Biochemist: A lone histidine sits among the leucines, phenylalanines and tyrosines of this site, on a DNA-binding helix-turn-helix protein from Leptospira.

The target sequence is: MNGSKLNHFLDSKGFIDEELRLPDFATDLGLTTHQASYYLNRYLNMSFTDFLQFHRINEVKNMIRINANYYLLNIALECGFNSASSFHRACVKYTGKSPRDLRQELFLNEDSSNTILQKPKIQSDS

The starting 72-residue minibinder is: SEEERETREEYLEVKRRMEEAIAEYPDSGELTFMLLAFVTEYQMGQTPEEKRAVIARFAELLEDILERLRKQ

Here is the predicted structure of the unmutated complex.
């Protein structure tokens, strides 16, 4: 298998497909289902569900920055979550914050992120 | 910061090595999955130190897989 299959999955954001099943994912990567599950556990220590939820939450963060006025549940649905409860659990698991608190944090950081990220220090930066 | 830039440069170099390995062994699903796992775990790291640990682990993993493939 070559890198173009991986690039297609990442570029097309294959993880936002709410109907994506492990066999479909494995096929996209040129693997058997068993191989995909084995590699997920071996290299990531994640279930397939965990893997999807992690990437979906990262996409939610991107969409919040772009569409600050959209309802969070609508953003979550577009990113592949199919229930408010699964979205809430994944959001807390991967960001430590509720969806509401995450949006508030991202919105505030967007307004002042450059100043905060480039804080001057007398010592070397950390 | 400077540490963050250096860490990202190290990440990109290991990622490039993985892409070269995949081009050499295009039938290896393990290499392709390793690249996906590398990208995922790098994003999971919260600090440059955590990210560098991921880079080091996957650089070693890449060499282990390549050694196995070359023995055929």
């Amino acid at each position: 298998m070559n890198g173009s299959k991986l690039n297609h999955f990442l570029d097309s954001k294959g993880f936002i497909d709410e109907e994506l099943r492990l066999p479909d994912f494995a096929t996209d990567l040129g693997l058997t289902t068993h191989q995909a599950s084995y590699y997920l556990n071996r290299y990531l220590n994640m279930s397939f569900t965990d893997f999807l939820q992690f990437h979906r939450i990262n996409e939610v963060k991107n969409m919040i920055r772009i569409n600050a006025n959209y309802y969070l549940l609508n953003i979550a649905l577009e990113c592949g979550f199919n229930s408010a409860s699964s979205f809430h659990r994944a959001c807390v698991k991967y960001t430590g914050k509720s969806p509401r608190d995450l949006r508030q944090e991202l919105f505030l950081n967007e307004d002042s992120s450059n100043t905060i990220l480039q804080k001057p220090k007398i010592q070397s930066d950390s | 910061s400077e540490e963050e830039r250096e860490t990202r440069e190290e990440y990109l170099e290991v990622k490039r090595r993985m892409e070269e390995a995949i081009a050499e062994y295009p039938d290896s699903g393990e290499l392709t999955f390793m690249l996906l796992a590398f990208v995922t775990e790098y994003q999971m790291g919260q600090t440059p130190e955590e990210k560098r640990a991921v880079i080091a682990r996957f650089a070693e993993l890449l060499e282990d897989i390549l050694e196995r493939l070359r023995k055929q």

How do they meet?

Structural biologist: Mainly through the binder's second helix, whose Phe33, Leu36 and Thr40 lie against a largely nonpolar surface that includes that histidine, target His55. Every structure and change in binding here is computed, not measured.

Biochemist: The first trial is p.Ser1Arg, at the binder's N-terminus, where serine makes no stable target contact. Which way does binding move?

Structural biologist: Neither way, by prediction. Arginine finds no steady partner either, and binder Phe33 loses contact with target Leu31. The start remains the running best.

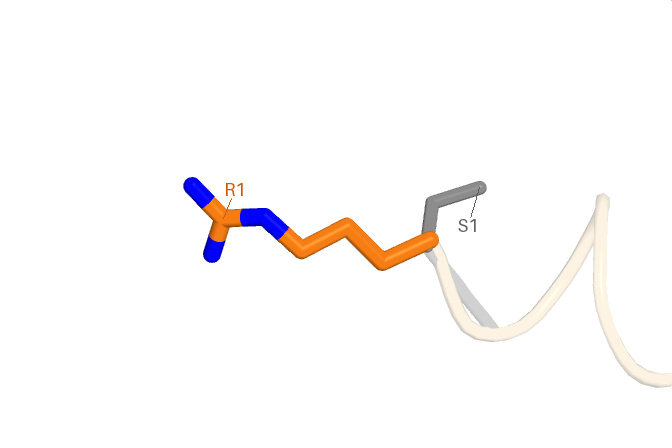
The p.Ser1Arg site with the old binder overlaid on the new pose, old side chain gray and new orange; target residues, blue in close-ups, are too distant to appear. These views use one predicted model apiece and draw its polar contacts as dashes; only those that persist from model to model count as bonds in the text.

Biochemist: Does p.Ser1Asp, at that same free position, gain or lose affinity?

Structural biologist: Predicted affinity holds level, so serine stays. Aspartate makes no lasting contact, and binder Thr40 loses its packing against target His55. This terminus seems indifferent to either charge.

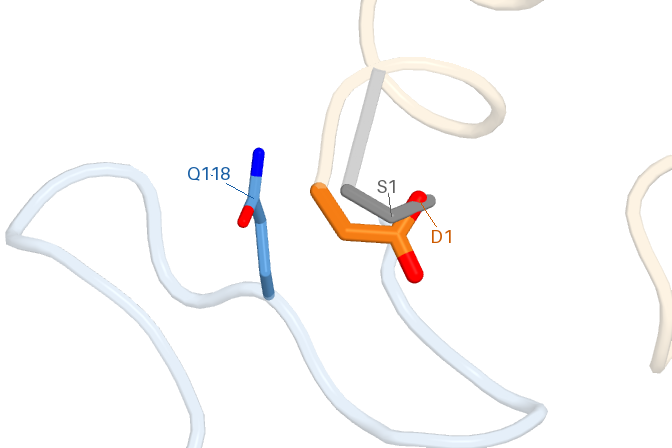
The p.Ser1Asp site with target Gln118, the old binder overlaid on the new pose.

Biochemist: Binder Val39, in helix 2, has no steady target contact. Is p.Val39Arg a better binder?

Structural biologist: Yes, far better in the prediction, and it becomes the running best. Arginine forms a salt bridge with target Asp11, hydrogen-bonds to Asn7 and rests against Leu10. Binder Glu19 also gains a hydrogen bond to target Asn7, while binder Gln43 loses one to target Asn58. Arginine's length and charge probably engage a polar rim that valine cannot reach.

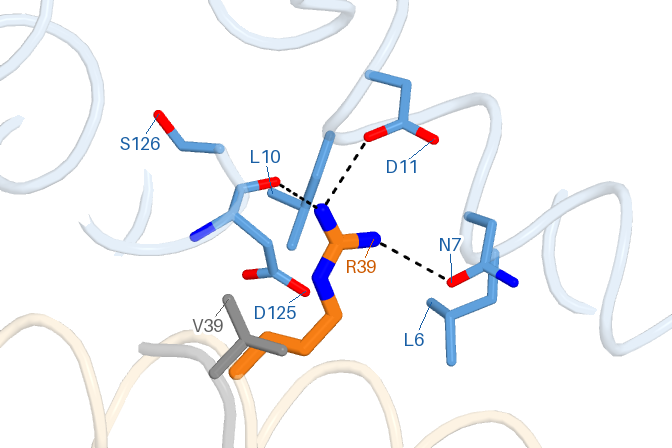
The p.Val39Arg site with target residues including Leu6, Asn7, Leu10 and Asp11.

Biochemist: Met34, on the same binder helix, also lacks a steady partner. Does p.Met34Leu strengthen or weaken the complex?

Structural biologist: It strengthens the modelled complex and is carried forward. Leucine settles against target Tyr43, perhaps because a branched, less flexible side chain sits more steadily on the ring. Binder Arg39 adds packing against target Asn7, though binder Arg68 comes near the like-charged target Arg42.

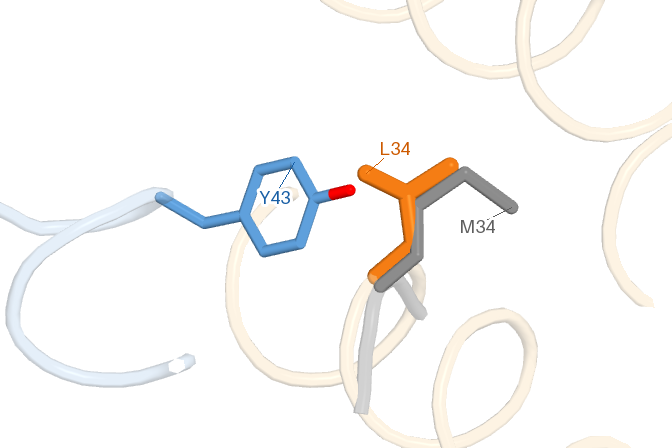
The p.Met34Leu site with target Tyr43.

Biochemist: Is binding lower or higher after p.Asp27Gly, in a binder loop where aspartate holds no target contact?

Structural biologist: Essentially the same, as computed. Glycine makes no contact either, which may explain it. Aspartate stays.

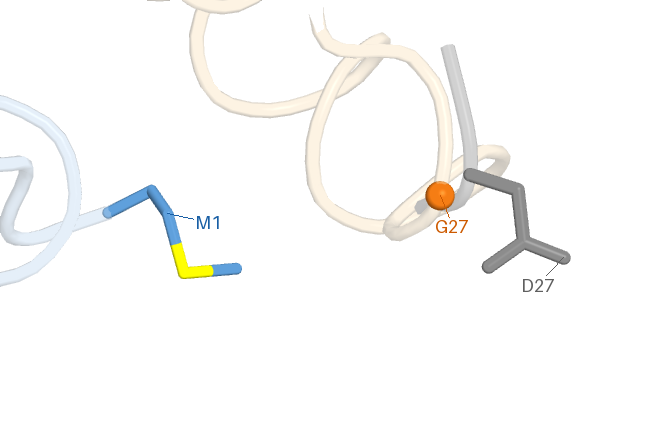
The p.Asp27Gly site with target Met1.

Biochemist: Binder Glu41, in helix 2, lies against target Leu44. Which direction does binding take with p.Glu41Ala?

Structural biologist: Upward: predicted binding improves, making this the running best. Alanine only grazes Leu44. Binder Phe58 gains contact with target Tyr43, while binder Ile22 and Phe33 lose target Leu6 and Leu44, respectively. The contacts alone don't explain the gain; possibly it helps to remove a charge that is costly to bury beside leucine.

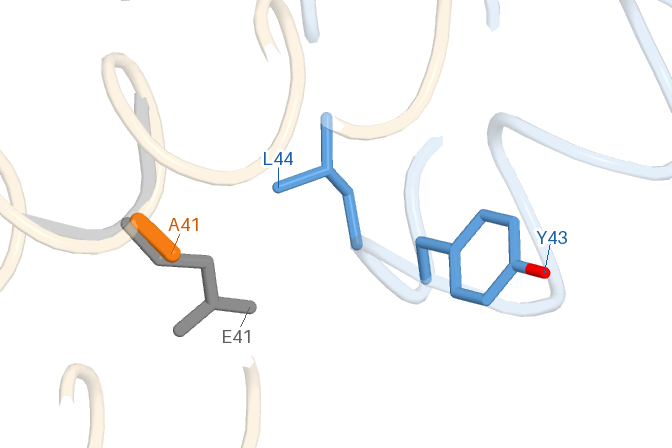
The p.Glu41Ala site with target Tyr43 and Leu44.

Biochemist: Ala23, in binder helix 1, has no stable target contact. Does p.Ala23Val gain or lose affinity?

Structural biologist: Neither is predicted, so it isn't kept. Valine also stays off the target, although binder Ile22 regains target Leu6.

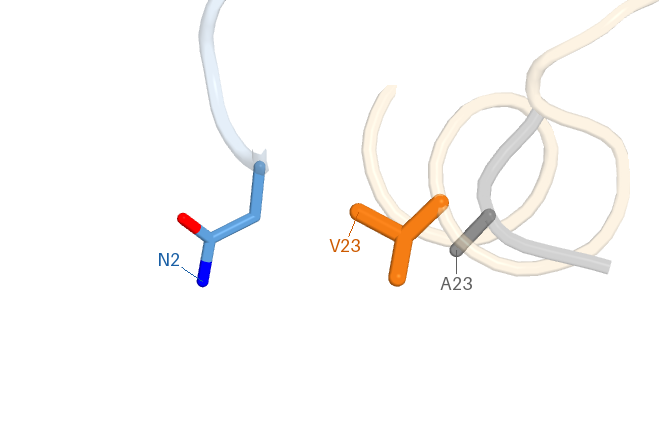
The p.Ala23Val site with target Asn2.

Biochemist: Next door, binder Ile22 just brushes target Asn2 and Gly3. Is p.Ile22Ser a better binder?

Structural biologist: No, it is predicted to be on par with the running best, which stands. Serine gives up those faint contacts, so they probably contribute little.

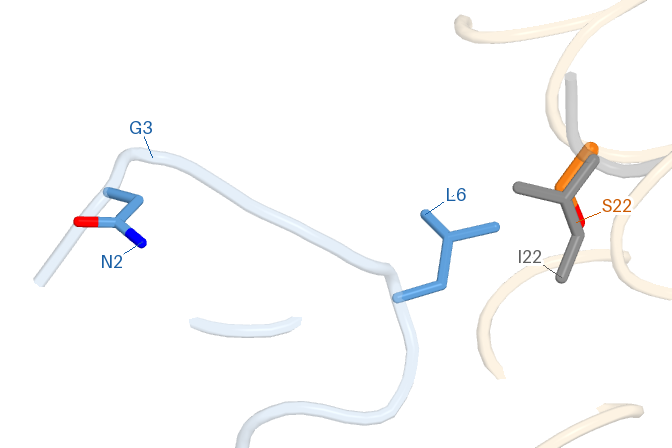
The p.Ile22Ser site with target Asn2, Gly3 and Leu6.

Biochemist: Binder Ala37, in helix 2, sits against target Leu44. Does p.Ala37Thr strengthen or weaken the complex?

Structural biologist: It greatly weakens the predicted complex, so alanine stays. Threonine touches both target Tyr43 and Leu44, while binder Phe33 trades target Tyr43 for Ala36. A larger, branched, polar side chain likely crowds a snug spot and disturbs its neighbour.

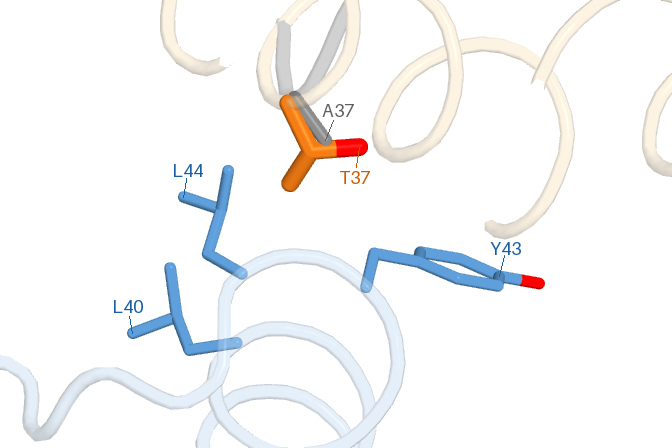
The p.Ala37Thr site with target Leu40, Tyr43 and Leu44.

Biochemist: Binder Thr40 nestles among target Leu44, Phe51, Phe54 and His55, hydrogen-bonding to the histidine. Is binding lower or higher after p.Thr40Ile?

Structural biologist: Much lower, by prediction, and the mutation is dropped. Isoleucine touches the same residues but cannot make the hydrogen bond. Binder Phe33 loses target Tyr43, binder Leu36 loses target Phe25, and binder Arg39 loses its salt bridge. The pocket seems to favor threonine's hydroxyl, its smaller size, or both.

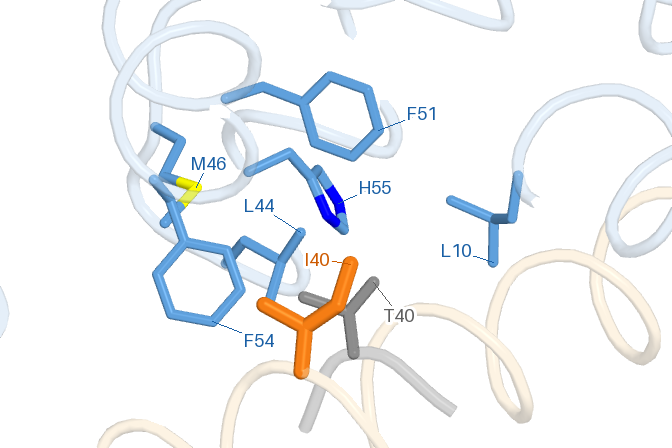
The p.Thr40Ile site with target residues including Leu44, Phe51, Phe54 and His55.

Biochemist: Binder Met44, near the end of helix 2, contacts target Met46 and Phe54. Which way does p.Met44Arg move binding?

Structural biologist: No shift is predicted, so methionine stays. Arginine keeps both contacts and hydrogen-bonds to the backbone of target Leu44. Its aliphatic stem probably stands in for methionine, while the new bond may only repay the cost of shedding water.

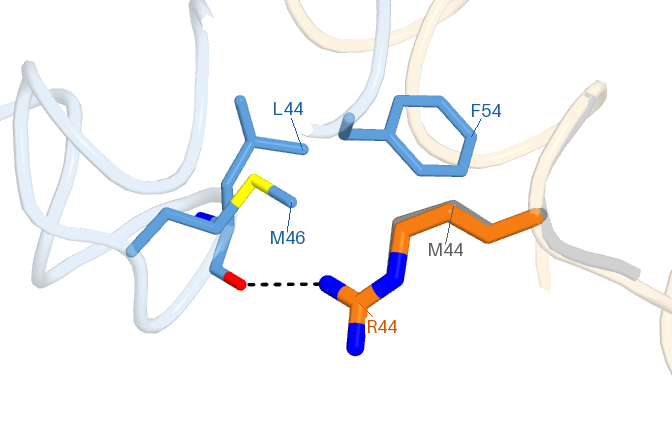
The p.Met44Arg site with target Leu44, Met46 and Phe54.

Biochemist: Beside it, binder Gln43 leans on target Phe54. Does p.Gln43Met gain or lose affinity?

Structural biologist: Computed affinity is about the same, and glutamine stays. Methionine reaches target Phe54, His55 and Asn58, but the wider contact apparently adds little.

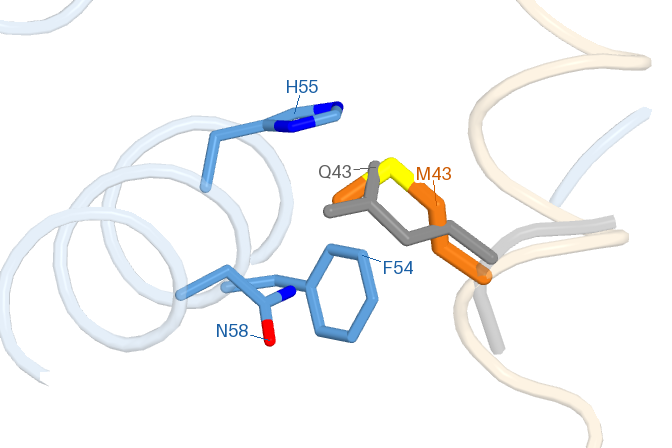
The p.Gln43Met site with target Phe54, His55 and Asn58.

Biochemist: Leu61, in binder helix 3, rests on target Tyr43. Is p.Leu61Ser a better binder?

Structural biologist: No, the two are predicted to be comparable, and leucine stays. Serine hardly reaches the tyrosine, suggesting that this contact is dispensable.

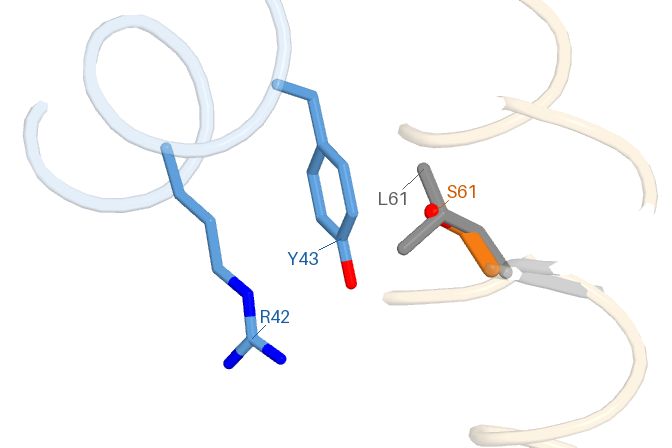
The p.Leu61Ser site with target Arg42 and Tyr43.

Biochemist: Back at binder Thr40, with its aromatic neighbours and hydrogen bond to target His55, does p.Thr40Lys strengthen or weaken the complex?

Structural biologist: It is predicted to weaken it severely, so threonine stays. No reliable pose emerges, leaving lysine's contacts unknown. Like isoleucine, it is larger and lacks the hydroxyl, and its charge plausibly suits this greasy pocket poorly.

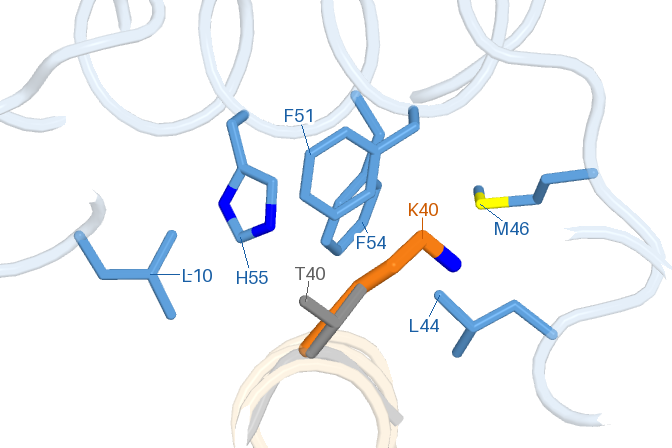
The p.Thr40Lys variant overlaid on the earlier design's pose, with target residues including Leu44, Phe51, Phe54 and His55.

Biochemist: Is binding lower or higher after p.Gln43Leu, replacing the binder glutamine against target Phe54?

Structural biologist: Essentially unchanged in the prediction, so it isn't adopted. Leucine keeps the Phe54 contact, while binder Phe58 loses target Tyr43. Glutamine, methionine and leucine all seem to cover Phe54 adequately.

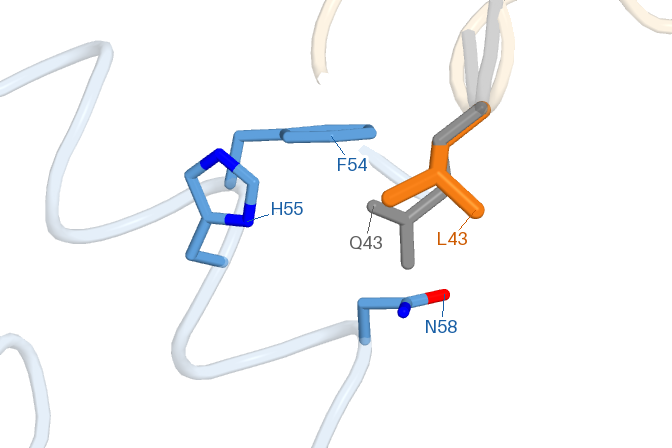
The p.Gln43Leu site with target Phe54, His55 and Asn58.

Biochemist: Binder Gly29, early in helix 2, skims target Leu29 and Leu31. Which direction does binding take with p.Gly29Ser?

Structural biologist: Neither, as modelled, and glycine stays. Serine rests against target Leu31, probably too small an addition to matter.

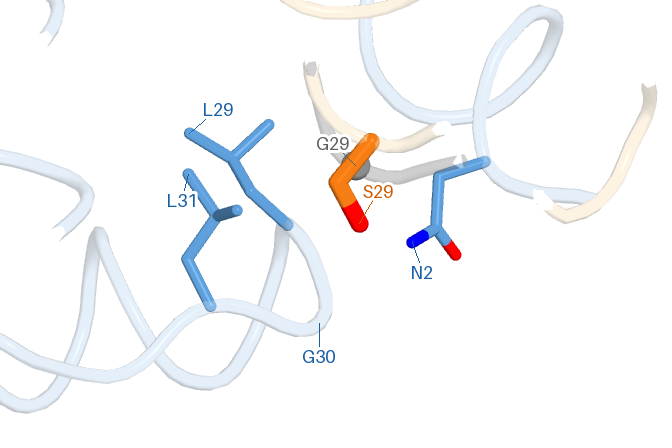
The p.Gly29Ser site with target Asn2, Leu29, Gly30 and Leu31.

Biochemist: Which design is best overall?

Structural biologist: The one carrying p.Val39Arg, p.Met34Leu and p.Glu41Ala. It is predicted to bind far better than the start, with a confidently modelled interface.

Its sequence is: SEEERETREEYLEVKRRMEEAIAEYPDSGELTFLLLAFRTAYQMGQTPEEKRAVIARFAELLEDILERLRKQ

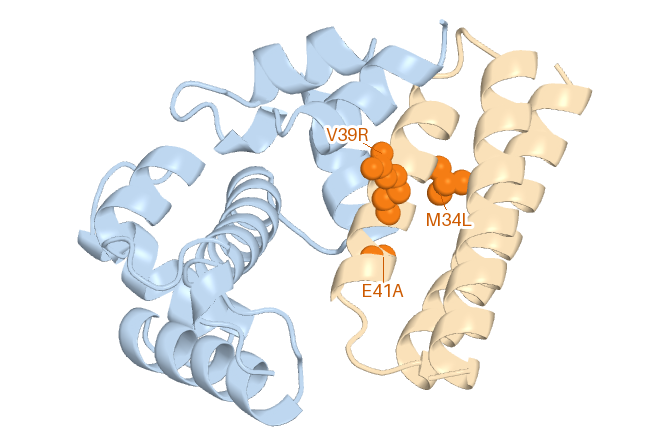
The whole final complex, target pale blue and binder pale orange, with side chains that differ from the start as orange spheres.

Biochemist: What does this target want from a binder?

Structural biologist: The predictions favor a helix fitted closely to the nonpolar patch. Binder Phe33 and Leu36 provide broad hydrophobic contact, though no trial varies them. Around them, the favored binder residues are arginine at 39, reaching target Asp11; leucine at 34, against target Tyr43; small alanines at 37 and 41, near target Leu44; and threonine at 40, hydrogen-bonded to target His55.

Binder positions 43 and 44 accept different side chains that still cover target Phe54, and the mutations tried at the periphery change little. The predictions argue against extra bulk at binder position 37, an acidic residue at 41, and trading the small hydroxyl-bearing side chain at 40 for a larger nonpolar or charged one.